How does a small protein grip a β-sheet whose edge offers backbone hydrogen bonds and whose surface mixes charged, polar and nonpolar side chains? Every polar group it covers gives up water and needs a new partner, and every nonpolar patch calls for a matching shape. This is the problem posed by our target, a bacterial ABC-type transport auxiliary lipoprotein component domain-containing protein.

Target sequence: MNIRFCWSVAFLALAACSSAPTRYYTLVPATDSVNANAAVPFQYSLTTVNVPVQVDQPQIVVRQGESSMQILETERWAAPLADEVRAALRHELRLQMGRVDGAGLAREPGLPHVSLQVDVRRFESVPGRYSLIEAAWSLRRTGTDGAHRSLTCSSVMRQDAGTGIEALVLAHQRIVKELGSRIVGSATHWMADSNAGCQTNASLAALAGAN

Starting minibinder, 65 residues: NKVYYYVSNGIIVYQEQIEIDDDDDDDDDEDFFAKVRAKIDEYYENRSLSPEERKLLEKFLDDGQ

Predicted structure:
């Protein structure tokens, strides 16, 4: 009478081998409690957002060491990474400029316009340490003389992150918000003063530029 | 190039201006920005931080914690 009981226990043990579910992450914040800022006195268009080829894949890529990276099997972006960065930037720009992105829309006559592109050079996720974004970003406007002018800036931003993939993603969300603030500040200042540069706030510590 | 760095809301920020010659008369923004991206690539390929400048930047990124 004891043999049938042992076989039932063996079959139950085989059912325990299920794979972990895939988790999906976004750079777009779930909620933003802030009211949108007052509308800037210009329209803008976010045109191109590029990301590095090494991280341009569905799986989240993390840095394990100076030369080693790991592609995570079950931790993924909800959309292609360039689209995630674009969506997160569009979210921040809308809130901070008080206007919707004008890409694909007719320009309003008599309102100045600035076109923006973002070229992400580094997108680093370092577990238990930090998230980092390096981006070059450019503004383009047309002057009253009909000549096109541009301003190009490079920003490196690092946010400490705790353990776990969610902590890295939340740190990236905060970095994209700061990137949005740098873009908005520079655009607002440069549209008001054509001699303005990438410096946006008076309280910034600055080194003299290398010649 | 002017360089700026600071801490904002727990984020360590380093920022600089890239000088780009923009006398191109291209009407299409995407064609213009494609040319700008090529110049950005050239800037990063030719960028050379002296050992002293690299050490200062690395120290700033570490000290901002």
């Amino acid at each position: 009478m004891n043999i049938r009981f042992c076989w039932s226990v063996a079959f139950l043990a085989l059912a325990a081998c299920s794979s972990a579910p895939t988790r999906y992450y976004t750079l777009v914040p779930a909620t933003d409690s802030v009211n949108a800022n007052a509308a800037v006195p210009f329209q803008y268009s976010l045109t191109t957002v590029n990301v590095p080829v090494q991280v341009d894949q569905p799986q989240i890529v993390v840095r394990q060491g100076e030369s080693s990276m790991q592609i995570l099997e079950t931790e993924r972006w909800a959309a292609p990474l360039a689209d995630e960065v674009r969506a997160a930037l569009r979210h921040e720009l809308r809130l901070q400029m008080g206007r919707v992105d004008g890409a694909g829309l007719a320009r309003e006559p008599g309102l100045p316009h600035v076109s923006l592109q973002v070229d992400v050079r580094r997108f680093e996720s370092v577990p238990g340490r930090y998230s980092l974004i390096e981006a070059a970003w450019s503004l383009r406007r047309t002057g009253t003389d009909g000549a096109h002018r541009s301003l190009t800036c490079s920003s490196v931003m690092r946010q400490d992150a705790g353990t776990g993939i969610e902590a890295l993603v939340l740190a990236h969300q905060r970095i994209v918000k700061e990137l949005g603030s740098r873009i908005v500040g520079s655009a607002t200042h440069w549209m008001a003063d054509s001699n303005a540069g990438c410096q946006t706030n008076a309280s910034l510590a600055a080194l003299a530029g290398a010649n | 190039n002017k360089v700026y760095y600071y801490v904002s809301n727990g984020i360590i920020v380093y920022q600089e201006q890239i000088e780009i010659d923009d006398d191109d008369d291209d009407d299409d923004d995407e064609d213009f920005f494609a040319k700008v991206r090529a110049k950005i690539d050239e800037y990063y390929e030719n960028r050379s931080l002296s050992p002293e400048e690299r050490k200062l930047l690395e120290k700033f990124l570490d000290d901002g914690q």

All structures and outcomes here are computed predictions, not laboratory measurements. At the start, the binder's second strand and the loop after it pair with the target strand from T152 to R158, while the binder's first helix lies across the sheet. Each mutant is made from the best design so far and compared with it.

What happens with I11Q/F33S? Binder I11, in the second strand, rests against target M157, Q159, R174 and E178. Binder F33, in the first helix, covers target S115, L116, Q117, S138 and R140.

Result: The modelled interaction gets much weaker. Q11 keeps only target E178, and S33 hydrogen-bonds to target Q117. Lost nonpolar packing is the likely cause, though the two changes cannot be judged separately.

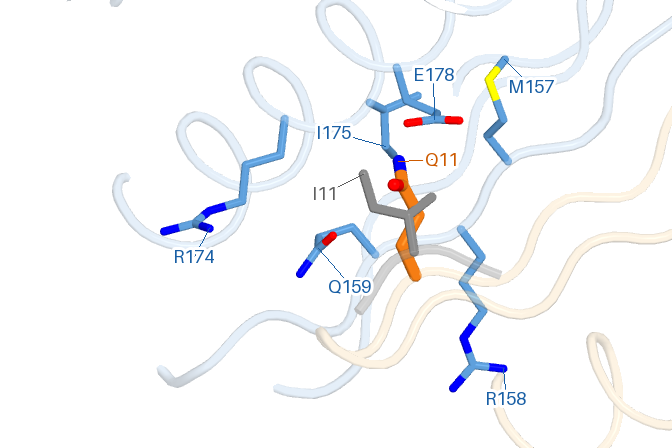
I11Q near target M157, Q159, R174 and E178, with the old side chain gray, the new one orange and target residues blue. The close-ups each come from a single predicted structure, whose polar contacts are dashed; the text follows the consensus of the predictions, so the two can differ.

Does Y5F matter? Binder Y5, in the first strand, only grazes target L207.

Result: The modelled interaction is essentially unchanged. F5 brushes target L204 and L207, so the hydroxyl probably contributes little. The starting design stays.

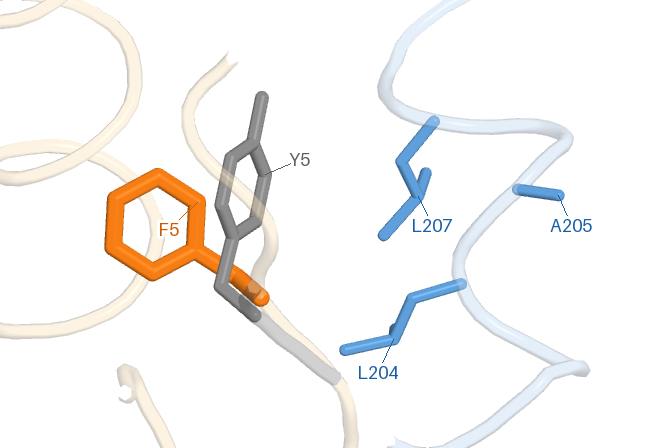
Y5F beside target L204, A205 and L207.

What about Q17R/I18T? Binder Q17, ending the second strand, lies against target L151 and C198 and hydrogen-bonds to the C198 backbone. Binder I18 pairs its backbone with target T152 and touches T152 and S154.

Result: The pair is computed to be unfavorable. The binder shifts: R17 bonds to the backbone of target N195, T18 pairs with target S150, and binder I11 loses much of its packing. The strand appears to slip out of register, and either change could be responsible.

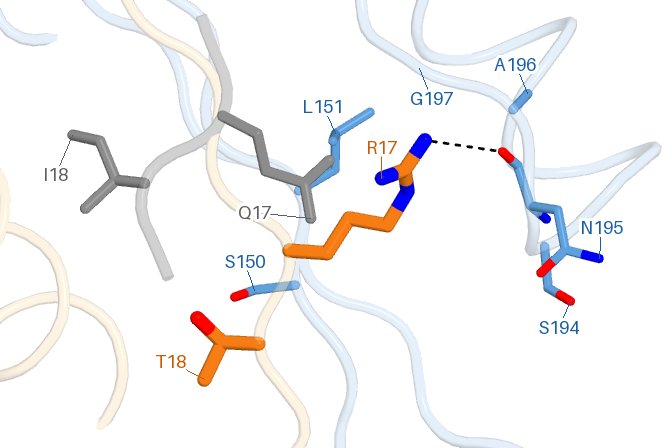
Q17R/I18T near target S150, L151 and N195, with the old binder laid onto the new pose.

How does the first helix take F33H/I40M? Binder F33 covers the target patch around S115 and R140, and binder I40 meets target A136 and T152.

Result: A much weaker modelled interaction follows. M40 keeps the same partners. H33 hydrogen-bonds to target S115, Q117 and S138 but leaves L116 and R140. This suggests that polar bonds do not repay the lost phenyl packing, although I40M may share the blame.

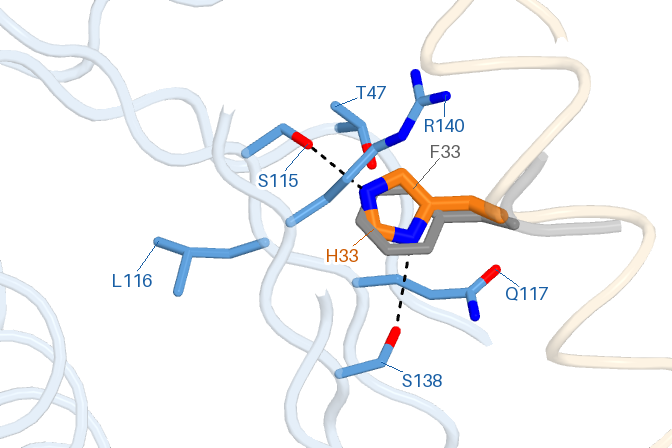
F33H among target S115, L116, Q117, S138 and R140.

What does K2H/F32V do? Binder K2 has no lasting target contact, while binder F32, in the first helix, leans on target R140 and S150.

Result: The modelled interaction gets weaker. H2 also finds no steady partner, and V32 reaches only target R140. Valine is probably too short to cover what the ring covers.

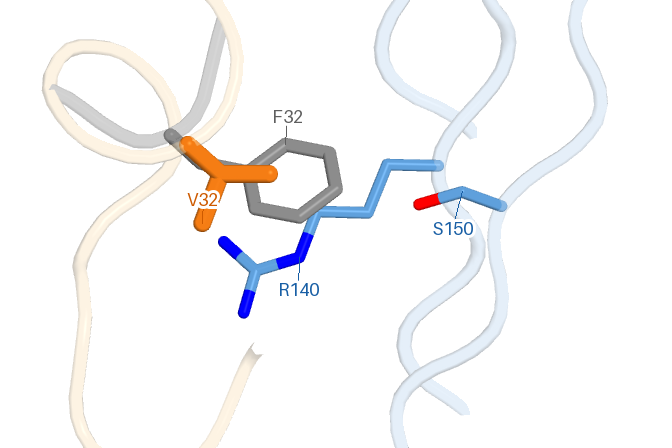
F32V beside target R140 and S150.

And F32D/F33M? Both binder rings touch target R140, with F32 extending to target S150 and F33 across to target Q117 and S138.

Result: This mutant is computed to be strongly unfavorable. D32 forms a salt bridge with target R140 but loses S150, and M33 keeps most of the target patch except S138. An ion pair and a flexible chain seem poor substitutes for two rigid, flat rings.

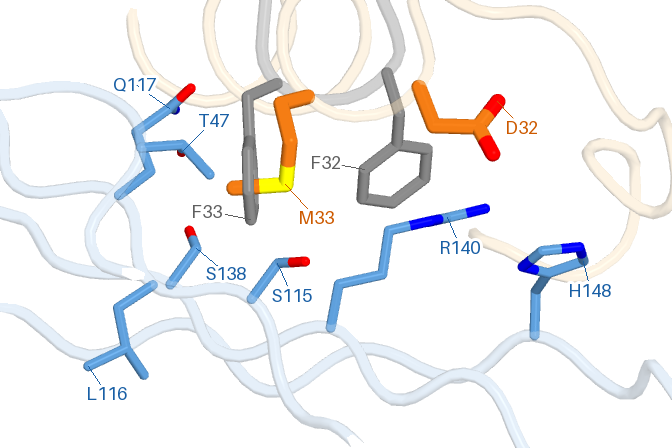
F32D/F33M near target S115, Q117, S138 and R140.

What comes of Q15S? Binder Q15, in the second strand, hydrogen-bonds to target S155 and the backbone of target C198.

Result: The modelled interaction holds about level. S15 bonds to target S155 and R182, apparently trading one polar arrangement for an equivalent one. The change is not kept.

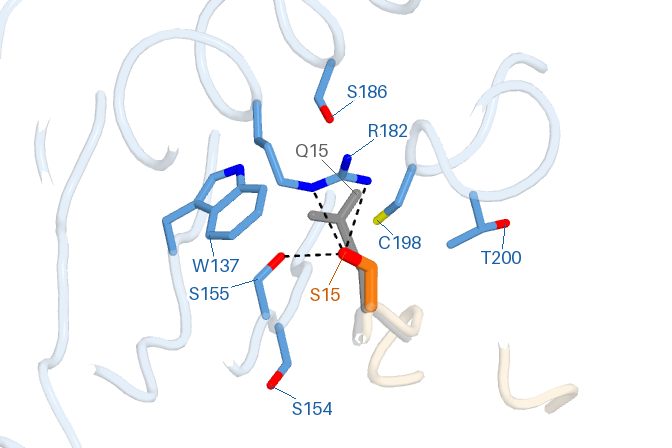
Q15S among target W137, S155, R182 and C198.

How does Y4T/L56V fare? Binder Y4, in the first strand, skims target Q199, and binder L56, in the second helix, has no steady contact.

Result: Little changes in the modelled interaction. The T4 backbone bonds to target N201, and V56 stays off the interface. Neither original side chain seems essential.

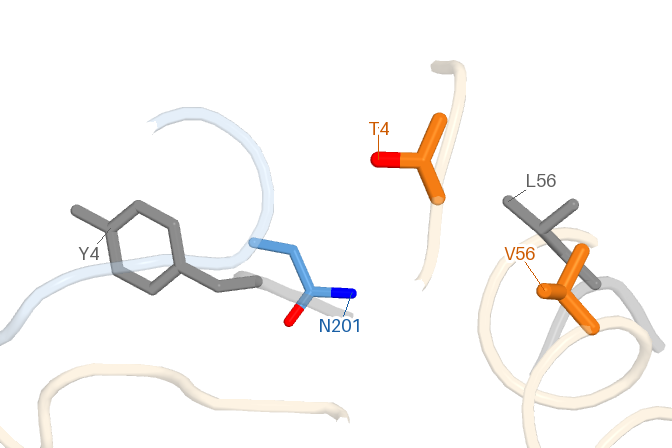
Y4T/L56V with target N201, the old binder laid onto the new pose.

What follows from I11Y/F32R? Binder I11 nestles among target M157, Q159, R174 and E178, and binder F32 lies against target R140 and S150.

Result: The combination is computed to be highly unfavorable. The binder cannot be placed reliably, so there are no new contacts to interpret. Tyrosine may crowd its site, and arginine may repel target R140, but both ideas are conjecture.

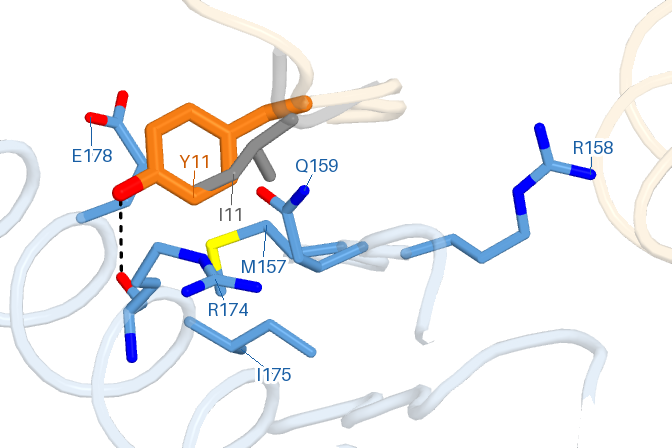
I11Y with target M157, Q159, R174 and E178.

What is the effect of D29N/R47V? Binder D29, in the first helix, forms salt bridges with target R107 and R140 and a hydrogen bond with S115. Binder R47, in a loop, pairs with target E134.

Result: Here the modelled interaction weakens. N29 hydrogen-bonds to target S115 and R140, while V47 has no steady partner. Losing complementary charges is the likely cost, with neither position isolated.

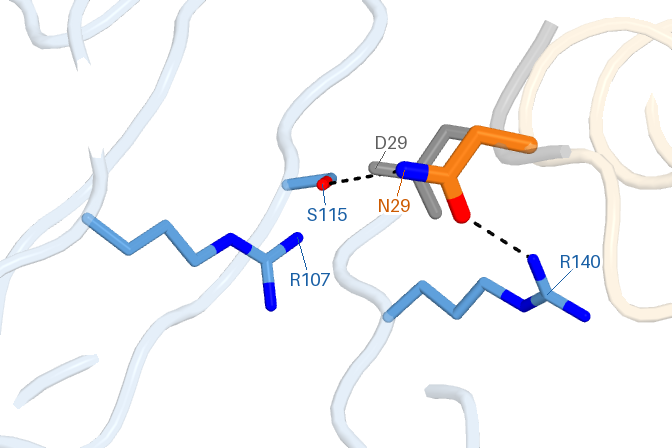
D29N beside target R107, S115 and R140.

What of D41Q/E53Q? Binder D41, in the first helix, forms a salt bridge with target R121 but sits near the like charge of target D119. Binder E53, in the second helix, has no lasting contact.

Result: The pair is computed to be roughly neutral. Q41 hydrogen-bonds to target R121, and Q53 remains uninvolved. Relief from repulsion may offset the lost salt bridge.

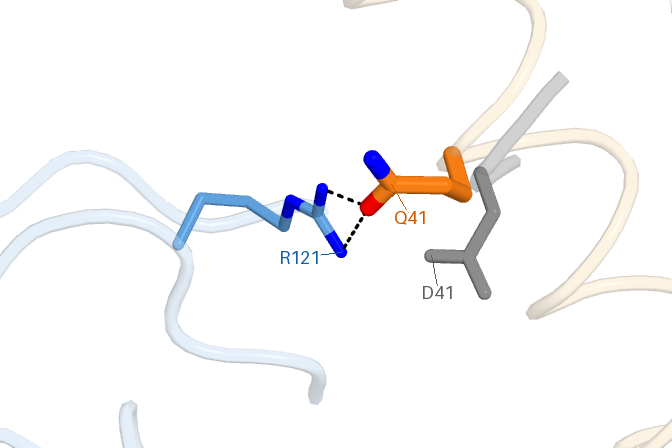
D41Q beside target R121.

Does E16N make a difference? Binder E16, in the second strand, pairs backbone to backbone with target S154.

Result: The modelled interaction stays about the same. N16 keeps that bond, as one might expect of a contact made by the main chain.

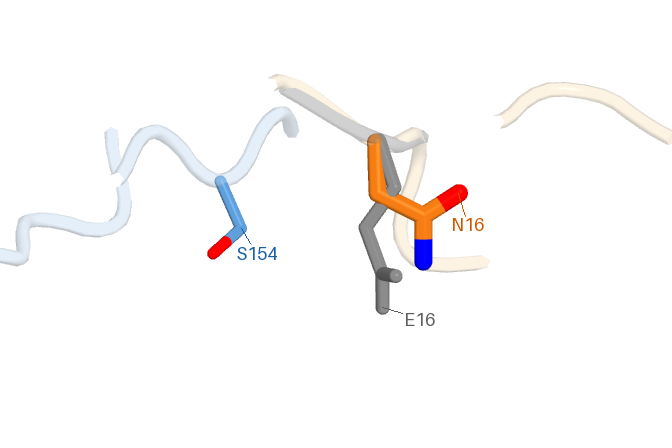
E16N opposite target S154.

What happens with F32Y alone? The ring of binder F32 rests on target R140 and S150.

Result: The change is computed to be about neutral. Y32 keeps both contacts and adds a hydrogen bond to target S150. Set beside the mutants carrying valine, aspartate or arginine here, this suggests that the aromatic ring is what counts. The starting design remains the best design so far.

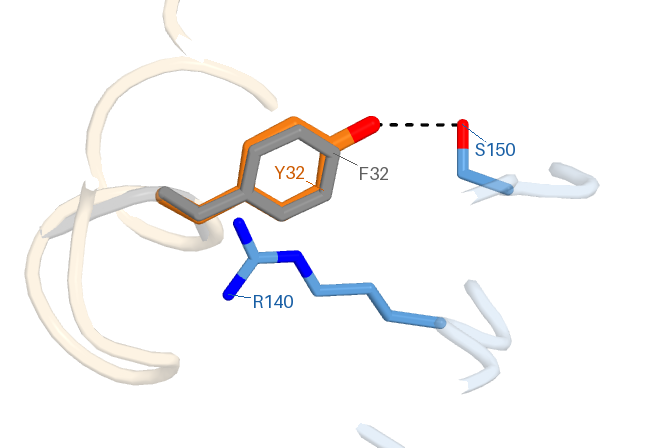
F32Y against target R140 and S150.

Where does D41A/F60L lead? Binder D41 lies near both R121 and D119 of the target, and binder F60, in the second helix, has no steady contact.

Result: The modelled interaction gets stronger, and both changes are carried forward. L60 settles against target V156 and R158, its backbone bonding to R158. A41 hardly reaches target R121, while binder R37 now touches target D119. Leucine may fit the sheet's edge better, and removing the acid may ease repulsion, though the neutral mutant containing D41Q argues against charge removal as the whole explanation.

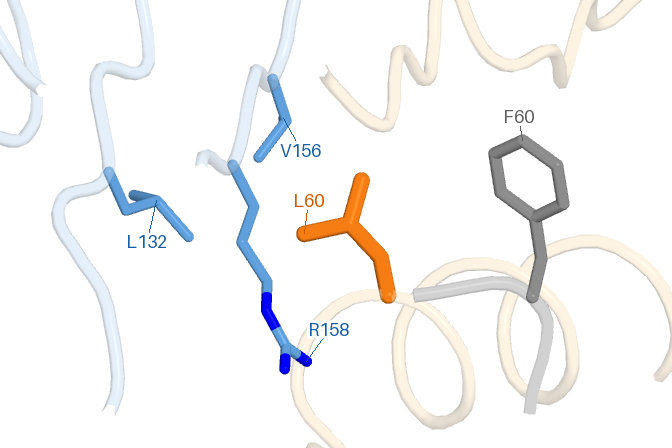
F60L near target L132, V156 and R158, with the old binder laid onto the new pose.

What does Y44A do to this design? Binder Y44, in the first helix, lies against target R121 and hydrogen-bonds to target E134 and S154.

Result: The change is computed to be unfavorable, so tyrosine stays. A44 scarcely contacts target R121, and binder L60 loses its packing against target R158. Alanine probably leaves a gap that new contacts from the binder's acidic loop do not make up for.

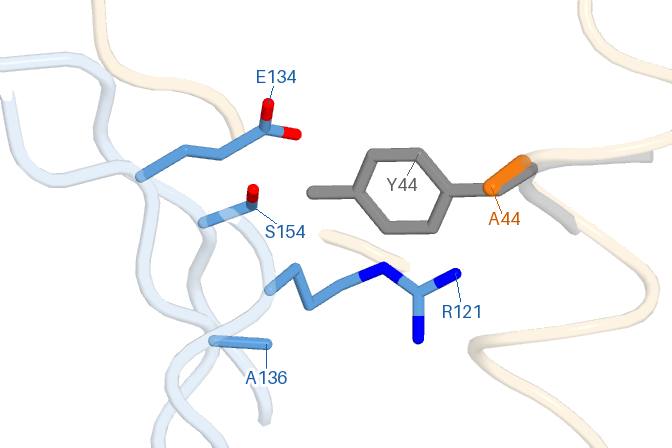
Y44A among target R121, E134, A136 and S154.

And Q15M? In the best design so far, binder Q15 hydrogen-bonds to target S155 and the C198 backbone, and touches target R182.

Result: The modelled interaction strengthens, and the change is kept. M15 fits among target W137, S155, R182 and C198. Elsewhere, binder D62 gains salt bridges with target R129 and R158, while binder Y44 loses its bond to target E134. Since serine here is neutral in the starting design, the site seems to tolerate polar groups but prefer a long nonpolar chain that fills it.

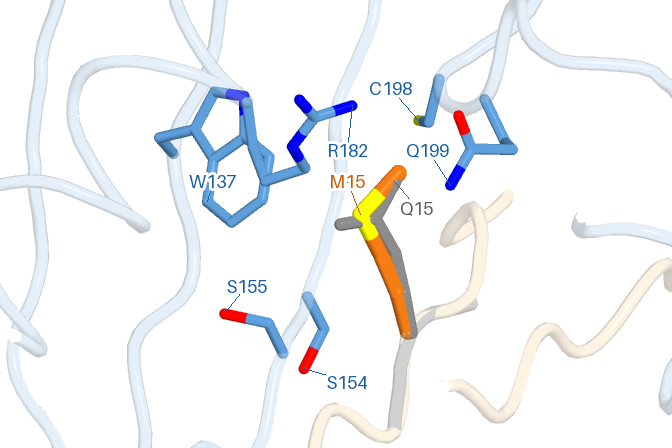
Q15M among target W137, S155, R182 and C198.

The best design overall carries Q15M/D41A/F60L. Its interface is predicted with confidence, and its modelled interaction is much stronger than that of the start.

Final sequence: NKVYYYVSNGIIVYMEQIEIDDDDDDDDDEDFFAKVRAKIAEYYENRSLSPEERKLLEKLLDDGQ

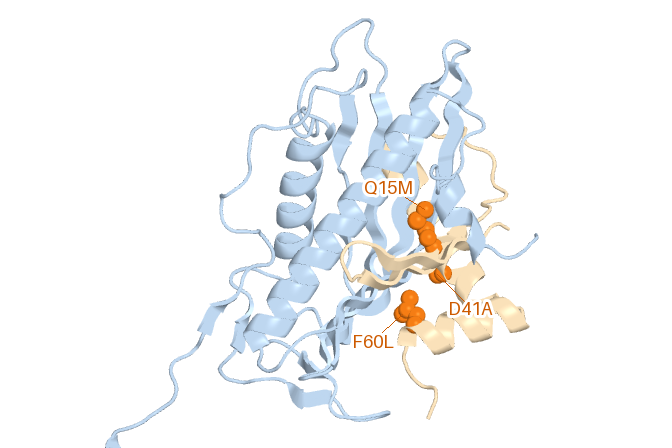
The final complex, with the target pale blue, the binder pale orange and the side chains of Q15M/D41A/F60L as orange spheres.

So what does this target want from a binder? The predictions favor a strand paired in register with target T152 to R158, with isoleucine at binder position 11, methionine at 15 reaching target W137, and binder Q17 and I18 left in place. On the binder's first helix they favor an aromatic ring at 32 and phenylalanine at 33 around target R140, tyrosine at 44 against target R121, and probably an acid at 29 facing target R107 and R140. Leucine at binder position 60, against target V156 and R158, is favored together with alanine at 41. Binder positions 4, 5, 16, 53 and 56 tolerate the changes tried.

Several of these preferences rest on paired changes and are correspondingly less certain. The predictions disfavor shrinking the helix's interface rings, exchanging broad nonpolar packing for hydrogen bonds or an ion pair, removing the charges at binder positions 29 and 47 together, and disturbing the strand's register.